# Exploring a minibinder for a fungal A/B barrel protein

The target is a stress-response A/B barrel domain-containing protein from the fungal family Gelatoporiaceae, possibly just one domain of it.

Target sequence: MTVQHIVIAKFRNDESDEAKEQVFEKLSQLLGGIPAIKDFHVGPPILPGGARGFDFGMTLRFDDTEGFFEYVQHPNHEKIIAYLQPIVKESIAYPVDSPAQSKL

Starting binder, a helical miniprotein of 83 residues: SAEDRRLYRENRDVVEDAMRRQRAEIRRLRREGLNNAEIFFRGKAHVRRIMGEVRREHPDDPALQKLVRNLLYTVILENVPTH

Modelled complex:
Amino acid sequence: MTVQHIVIAKFRNDESDEAKEQVFEKLSQLLGGIPAIKDFHVGPPILPGGARGFDFGMTLRFDDTEGFFEYVQHPNHEKIIAYLQPIVKESIAYPVDSPAQSKL
Amino acid sequence: SAEDRRLYRENRDVVEDAMRRQRAEIRRLRREGLNNAEIFFRGKAHVRRIMGEVRREHPDDPALQKLVRNLLYTVILENVPTH
């Protein structure tokens, strides 16, 4: 069963578009170094009016729960936590078990 | 998984002792007033200490070792905001 990890987050302060892009680039760099992540996306909401104040999100795909725990244990995960601590005031992290998978 | 539930049942004392110790450590770290990143980092160090004991006591059971380790990380993730 695949795992989809969903994270949405609020910045502590208003950020320029350029600052947000730097955050997304840094996160993508760190995530890209974690082999257990088979696919990921990071970015702002396309419908900000319905986003309840959340400024950006990310999705991570793993082949199974072991891949998710490999992510949690990876040194880059610690770097992500340290990087986001001073700039994010609130986040929701929601790993989803996917017993049925969409095929597109 | 069914395999994980079976391993839990067969090793309840080991699993529950480990989880109780991890929950107590997380509560202790919160009382010290550490920020969430520091609690996470120290929580991971505590997982390594517990897992050292589990590996010594159950060296031939990698499935049990993996189960306990994942449950100890789950204690952190459910109690410390993270990403």

The site spans the target's helical stretch from Glu66 to Gln85, its loop residue Val88, and strand residues including His5, Ser91 and Ala93. The binder meets it with its second and third helices and its C-terminal tail.

All structures and outcomes here are computed, with each effect judged from a modelled interface rather than measured. Each step mutates the working design, meaning the best binder so far, and is compared with it.

## Step 1: Phe41 to Leu

Phe41, in the second helix, rests against the target's Glu78 and Ile81. What does a smaller hydrophobic residue do here?

Prediction: The mutation is neutral and is not kept. Leucine touches only Glu78, suggesting that the ring's contact with Ile81 is dispensable.

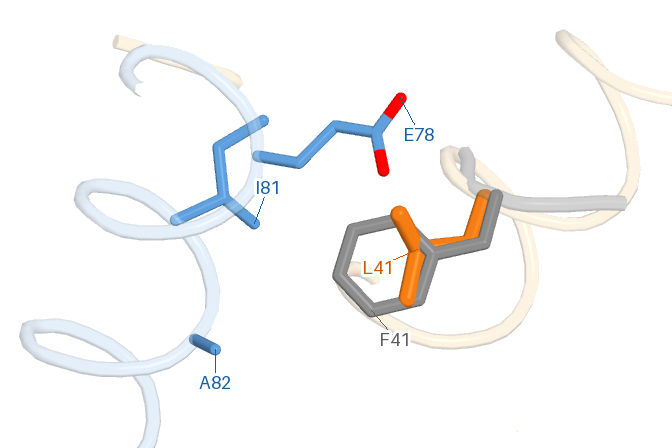
Phe41 to Leu near the target's Glu78, Ile81 and Ala82, with the old side chain gray, the new one orange and target residues blue. Each close-up shows one of several predicted models, with close polar atoms joined by dashes; some don't hold up in repeat predictions, and the text doesn't count them.

## Step 2: Leu77 to Glu, Thr82 to Ser, His83 to Glu

Leu77, in the third helix, touches the target's Phe68 and Val72. In the tail, Thr82 and His83 hydrogen-bond to the target's Ser91, and His83 also meets its His5, Tyr71, Ile81 and Leu84. How does a more acidic binder fare?

Prediction: It comes out far behind, with no reliable binding arrangement. Placing charges against hydrophobic surfaces is probably costly, though no single mutation can be blamed.

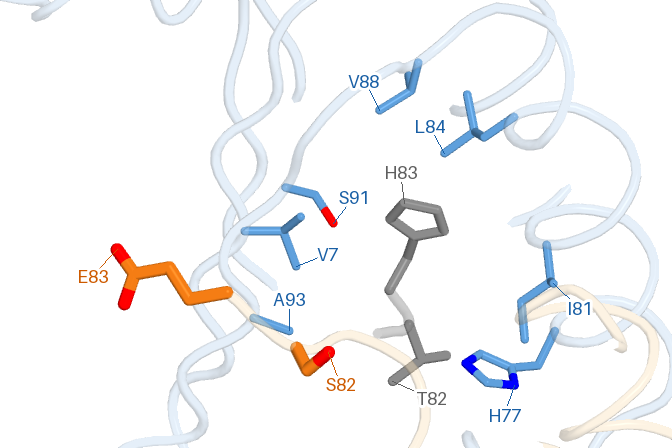
His83 to Glu and Thr82 to Ser, laid onto the earlier design's pose, near the target's Ile81, Leu84 and Ser91.

## Step 3: Phe41 to Leu, Arg69 to His, Thr74 to Asn

Phe41 touches the target's Glu78 and Ile81. In the third helix, Arg69 grazes the target's Glu66 and Gln73, and Thr74 its Phe69. What follows from changing all three?

Prediction: The set is strongly deleterious, leaving the binder's placement uncertain. Leu41 alone is neutral, so suspicion falls on the other mutations or the combination. Their faint original contacts do not explain the loss.

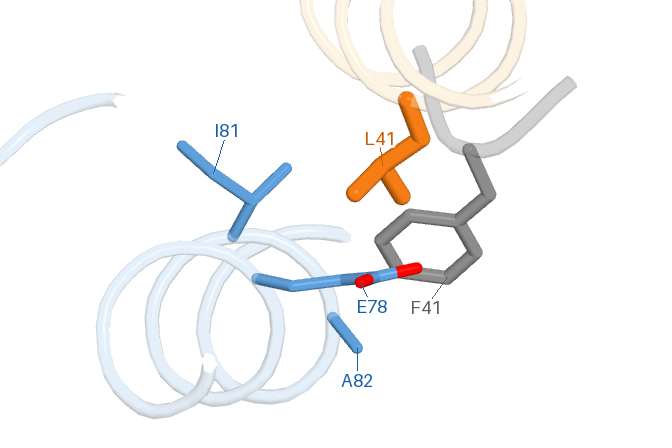
Phe41 to Leu beside the target's Glu78, Ile81 and Ala82.

## Step 4: Asn70 to Arg

Asn70, in the third helix, hydrogen-bonds to the target's Glu66 and touches its Phe69. What does a long, positive side chain do?

Prediction: Little changes, and Asn70 stays. Arginine keeps the Phe69 contact but loses the hydrogen bond, while the binder's Lys66 forms a salt bridge with the target's Glu66, perhaps compensating.

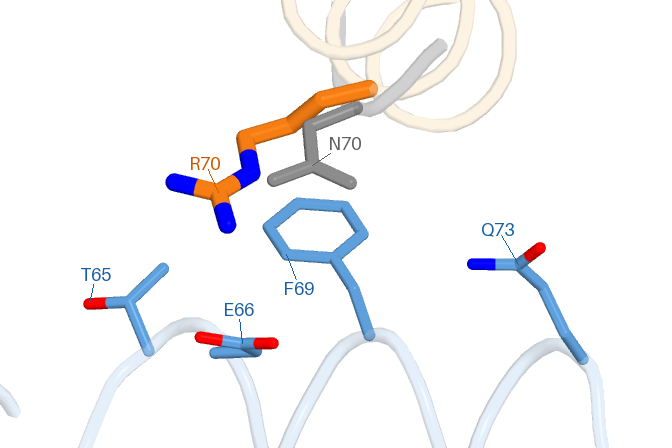
Asn70 to Arg near the target's Glu66, Phe69 and Gln73.

## Step 5: Phe41 to His, Asn70 to Trp

Phe41 lies against the target's Glu78 and Ile81, and Asn70 meets its Glu66 and Phe69. How do new rings fare at both positions?

Prediction: The pair comes out behind. His41 hydrogen-bonds to Glu78 and Trp70 reaches the target's Phe68, but the binder's His83 loses touch with the target's Ile81 and Leu84. The looser tail may outweigh those gains.

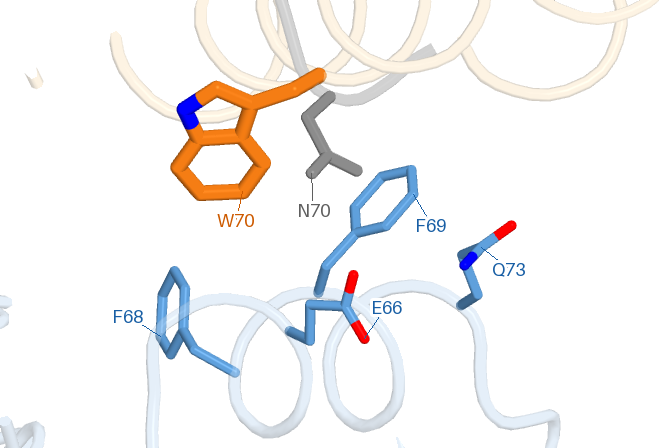
Asn70 to Trp near the target's Glu66, Phe68 and Phe69.

## Step 6: Tyr73 to Phe, Leu77 to Pro

Tyr73 covers the target's Phe69, Val72 and Gln73, and Leu77 touches its Phe68 and Val72. What happens when both third-helix residues change?

Prediction: The variant falls far behind and has no dependable docked position. Proline disrupts helical hydrogen bonding, making it the likelier cause, although the lost hydroxyl is not tested separately.

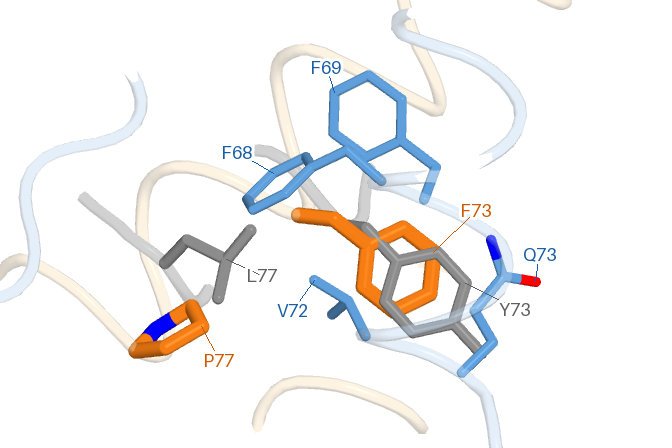
Tyr73 to Phe and Leu77 to Pro near the target's Phe68, Phe69 and Val72.

## Step 7: Lys66 to Thr, His83 to Tyr

Lys66, in the third helix, touches the target's Glu66. His83 sits against the target's Ile81 and Leu84 and hydrogen-bonds to its His5, Tyr71 and Ser91. What do a shorter residue and a larger ring bring?

Prediction: The pair is beneficial and enters the working design. Thr66 makes no lasting contact. Tyr83 retains the backbone bonds to His5 and Tyr71, trades the Ser91 bond for close contact, and reaches the target's Val88. Better filling of this hydrophobic pocket is plausible, though either mutation may contribute.

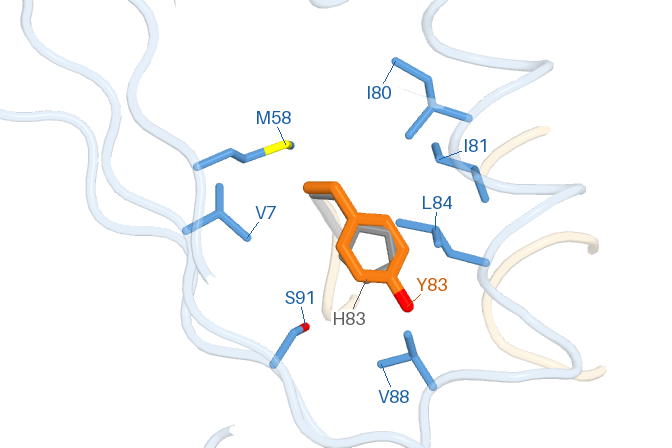
His83 to Tyr among the target's Ile81, Leu84, Val88 and Ser91.

## Step 8: Arg69 to Gln, Tyr83 to Phe

Arg69 leans on the target's Gln73, and Tyr83 nestles among its Ile81, Leu84, Val88 and Ser91. Do the charge and the hydroxyl matter?

Prediction: The result is about level, and neither mutation is kept. Gln69 hydrogen-bonds to Gln73, and Phe83 reproduces tyrosine's contacts, suggesting that the ring matters more than its hydroxyl.

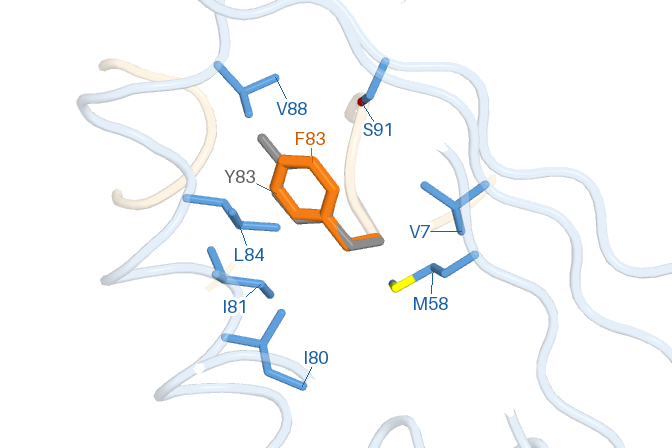
Tyr83 to Phe among the target's Ile81, Leu84 and Val88.

## Step 9: Gly43 to Ala, Met51 to Gln, Tyr83 to Phe

Gly43 and Met51, in the second helix, have no consistent target contact, while Tyr83 occupies the pocket by the target's Leu84 and Val88. How does this combination compare?

Prediction: It is neutral, so the working design stands. Ala43 and Gln51 stay clear of the target, and phenylalanine again appears to substitute well for tyrosine.

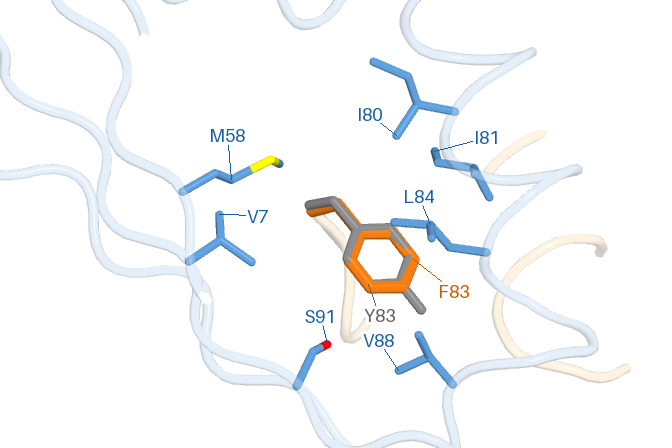
Tyr83 to Phe near the target's Leu84, Val88 and Ser91.

## Step 10: Ala37 to Thr

Ala37, early in the second helix, touches the target's Gln85. What is the effect of a branched, polar residue?

Prediction: Threonine comes out behind. It contacts the target's Ile81 instead of Gln85. Its branching suits helices less well than alanine and may disturb a close fit.

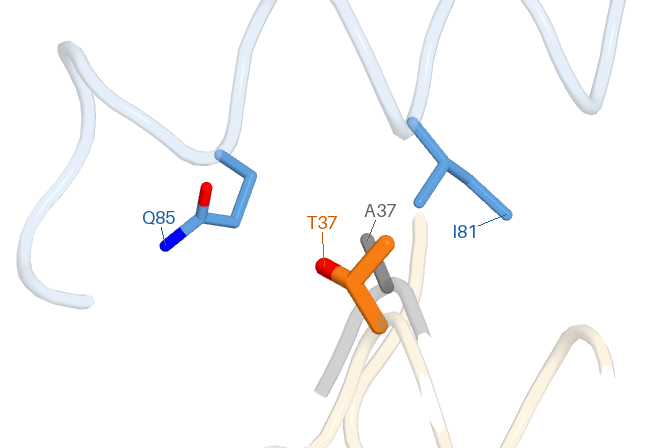
Ala37 to Thr beside the target's Ile81 and Gln85.

## Step 11: Phe41 to Trp, Tyr73 to Arg

Phe41 now touches the target's Glu78, Ile81 and Ala82, and Tyr73 its Phe69, Val72 and Gln73. What comes of enlarging one ring and replacing the other with a charge?

Prediction: The effect is severely deleterious, and the model finds no convincing complex. Tryptophan may crowd the target's helix, arginine may cover its hydrophobic patch poorly, or both.

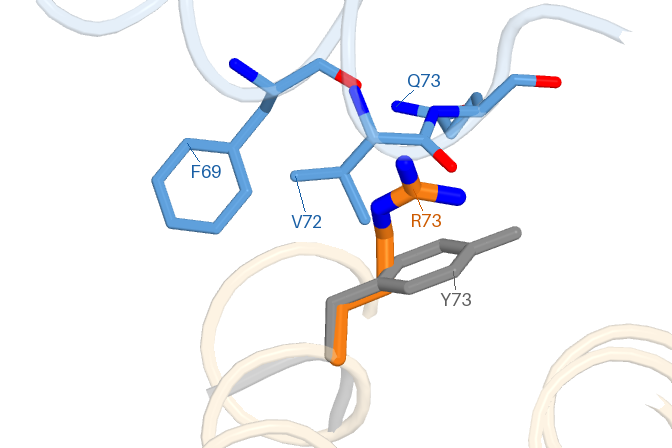
Tyr73 to Arg, laid onto the earlier design's pose, near the target's Phe69, Val72 and Gln73.

## Step 12: Phe40 to His

Phe40, in the second helix, presses against the target's His77 and Ile81. How does a smaller, polar ring fare?

Prediction: Histidine comes out ahead and is carried forward. It keeps only the Ile81 contact, while the binder's Lys44 gains a hydrogen bond to His77. The binder's Ala37 also reaches Ile81, as its Phe41 leaves the target's Glu78 and Ile81. Less bulk may let the helices settle together differently.

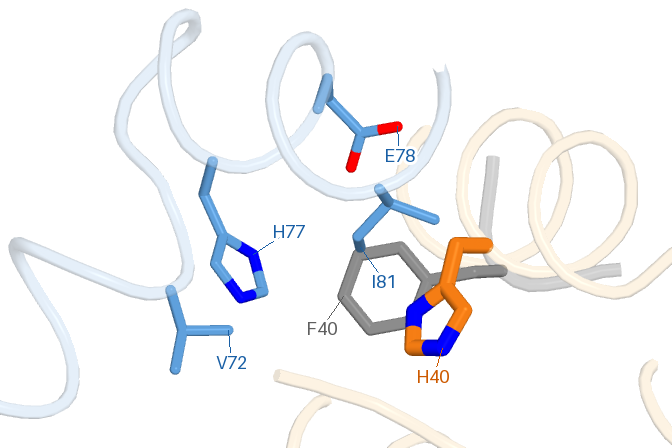
Phe40 to His near the target's His77, Glu78 and Ile81.

## Step 13: Ala37 to Val, Lys44 to Arg, Asn70 to Arg

Ala37 meets the target's Ile81, Ala82 and Gln85. Lys44 hydrogen-bonds to the target's Val72 backbone and His77 and touches its Glu78, while Asn70 touches its Phe69. What happens when all three grow?

Prediction: The variant lands far behind. Most contacts survive, but the backbone bond from position 37 to Gln85 disappears, as does the salt bridge from the binder's Arg69 to the target's Glu66. Valine is branched like the threonine of step 10 and may fit poorly, but the arginines could share the blame.

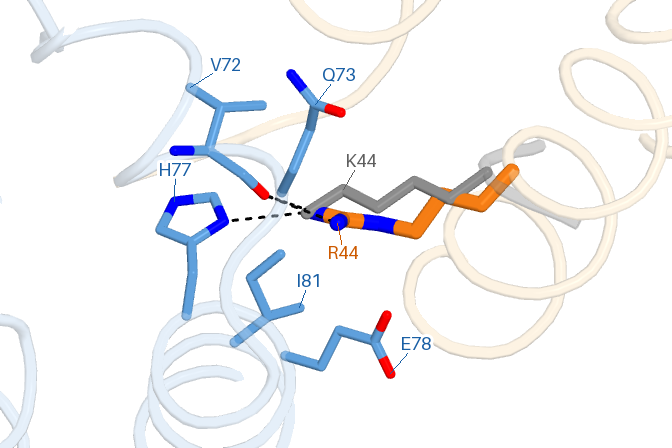
Lys44 to Arg near the target's Val72, His77 and Glu78.

## Step 14: His40 to Ile

His40 rests on the target's Ile81. What does a nonaromatic, hydrophobic residue do in its place?

Prediction: The swap is neutral, and His40 remains. Isoleucine makes the same contact, so modest size probably matters more here than histidine's polarity.

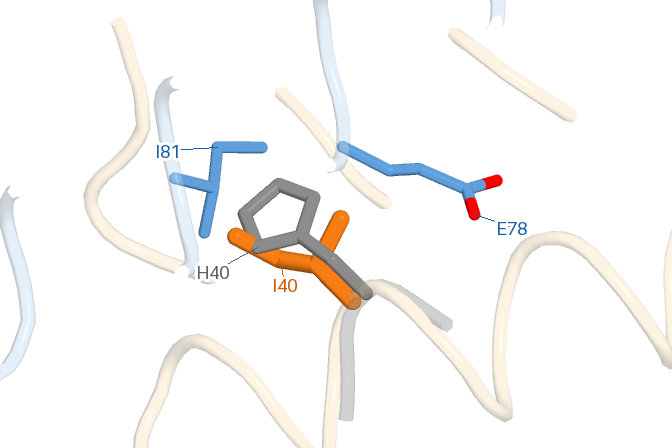
His40 to Ile beside the target's Glu78 and Ile81.

## Step 15: Tyr83 to Trp

Tyr83 sits among the target's Ile81, Leu84, Val88 and Ser91. How does the pocket respond to a larger ring?

Prediction: Tryptophan is deleterious. It reaches deeper, to the target's Val7, Ala9, Phe56, Met58 and Ile80, but the binder's Thr82 loses its backbone bond to Ser91. The ring may displace the tail, so extra contact need not mean a better fit.

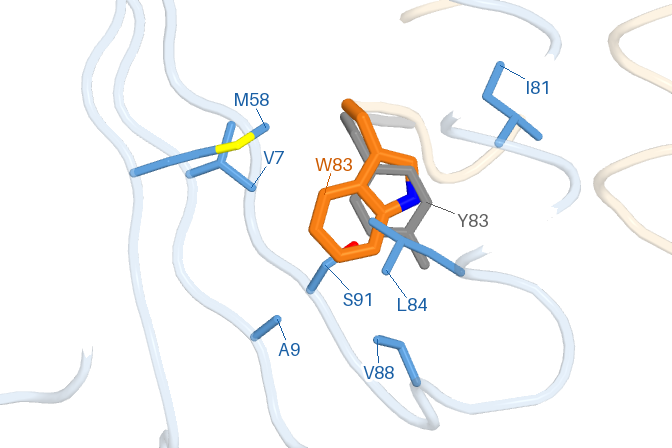
Tyr83 to Trp among the target's Val7, Ala9, Met58 and Leu84.

## Step 16: Arg30 to Lys, Phe41 to Val, Thr82 to Tyr

Arg30, in the first helix, stays clear of the target. Phe41 now only brushes the target's Glu78, and Thr82 makes a backbone hydrogen bond to its Ser91. What do these mutations do together?

Prediction: They come out ahead, and all three join the working design. Lys30 remains off the interface and Val41 rests on Glu78. Tyr82 gives up the Ser91 bond to lie against the target's His5 and Ala93. Covering this strand surface may help, though this step cannot apportion credit.

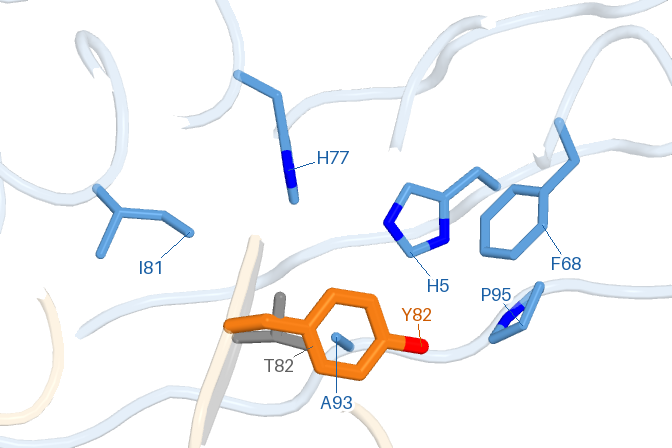
Thr82 to Tyr near the target's His5, Ala93 and Pro95.

## Step 17: Asn36 to Thr, His40 to Tyr

Asn36, at the start of the second helix, makes a backbone hydrogen bond to the target's Gln85, and His40 touches its Ile81. How do threonine and tyrosine compare?

Prediction: The pair is strongly deleterious. Thr36 loses the Gln85 bond. Tyr40 hydrogen-bonds to the target's Val72 backbone and His77, while the binder's Lys44 loses those same bonds. The larger ring may be displacing lysine, though Thr36 could also be costly.

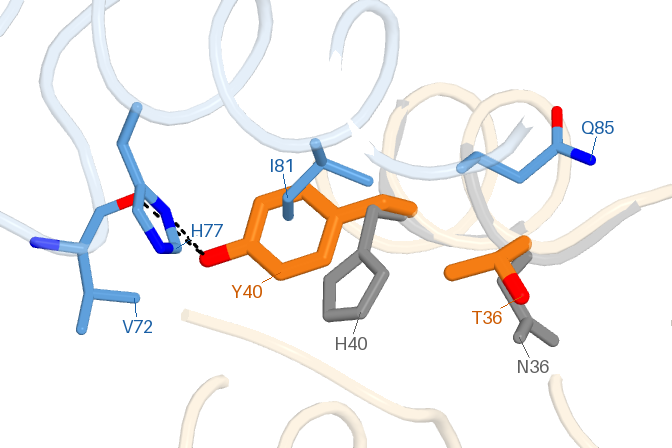
His40 to Tyr and Asn36 to Thr near the target's Val72, His77 and Gln85.

## Step 18: Thr66 to Lys, Tyr82 to Thr, Tyr83 to His

Thr66 skims the target's Glu66, Tyr82 lies on its His5 and Ala93, and Tyr83 fills the pocket by its Leu84 and Val88. What happens when the starting residues return?

Prediction: The design drops far behind. Lys66 touches Glu66 and the tail regains its hydrogen bonds to the target's Ser91 and His5, but packing against His5, Ala93 and Val88 is lost. The tyrosines' coverage seems worth more than those polar contacts.

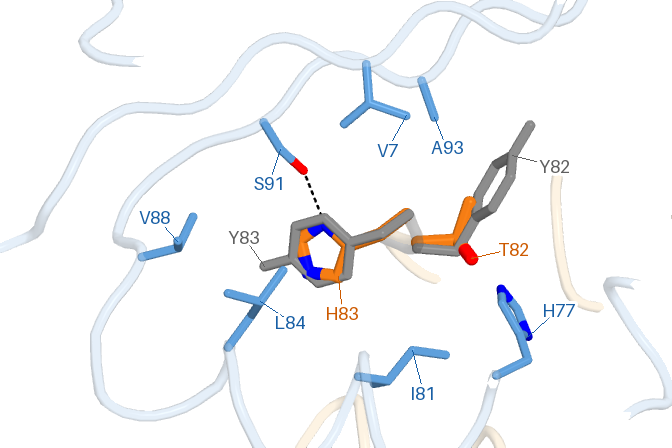
Tyr83 to His and Tyr82 to Thr near the target's Val88, Ser91 and Ala93.

## Step 19: Tyr82 to Ile

Tyr82 lies against the target's His5 and Ala93. What does a branched hydrophobic residue do there?

Prediction: Isoleucine comes out far behind. It leaves His5 and Ala93, touching the target's Ile81 and making a backbone bond to its Ser91, while the binder's Val41 loses the target's Glu78. This single mutation shows that Tyr82 matters in this design, probably because its ring reaches across the strands.

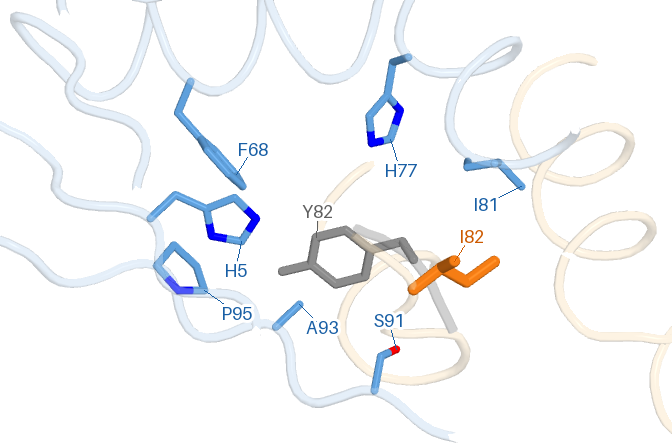
Tyr82 to Ile near the target's His5, Ile81, Ser91 and Ala93.

## The final design

The best design overall comes from step 16. It carries Arg30 to Lys, Phe40 to His, Phe41 to Val, Lys66 to Thr, Thr82 to Tyr and His83 to Tyr. It comes out far ahead of the start in the prediction, with a confidently modelled interface.

Final sequence: SAEDRRLYRENRDVVEDAMRRQRAEIRRLKREGLNNAEIHVRGKAHVRRIMGEVRREHPDDPALQTLVRNLLYTVILENVPYY

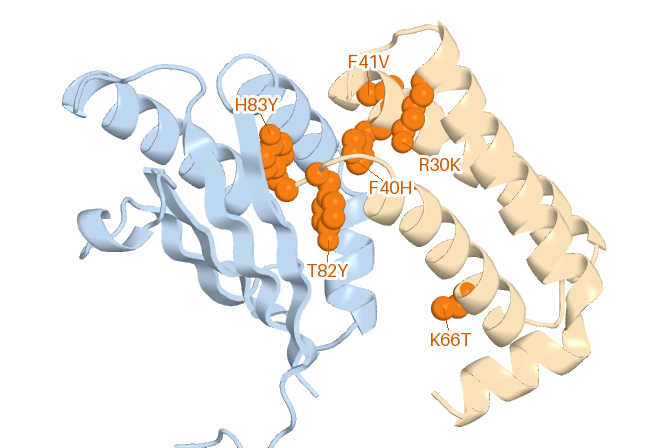
The final complex, with the target pale blue, the binder pale orange and side chains that differ from the start as orange spheres.

## What this target wants from a binder

The predictions favor an aromatic tail. Binder position 82 does best with tyrosine against the target's His5 and Ala93. Position 83 suits tyrosine or phenylalanine among the target's Ile81, Leu84 and Val88, while tryptophan appears too large.

In the second helix, they favor compact residues: alanine at 37, histidine or isoleucine at 40, and no need for a ring at 41. This seems to leave the binder's Lys44 room to hydrogen-bond to the target's Val72 backbone and His77.

In the third helix, they favor keeping Tyr73 and Leu77 over the target's Phe68, Phe69 and Val72, although those positions are only tested in combinations. The predictions argue against charges on these hydrophobic patches, proline at binder position 77, branched residues at 37, and bulk that adds contacts at the expense of its neighbors.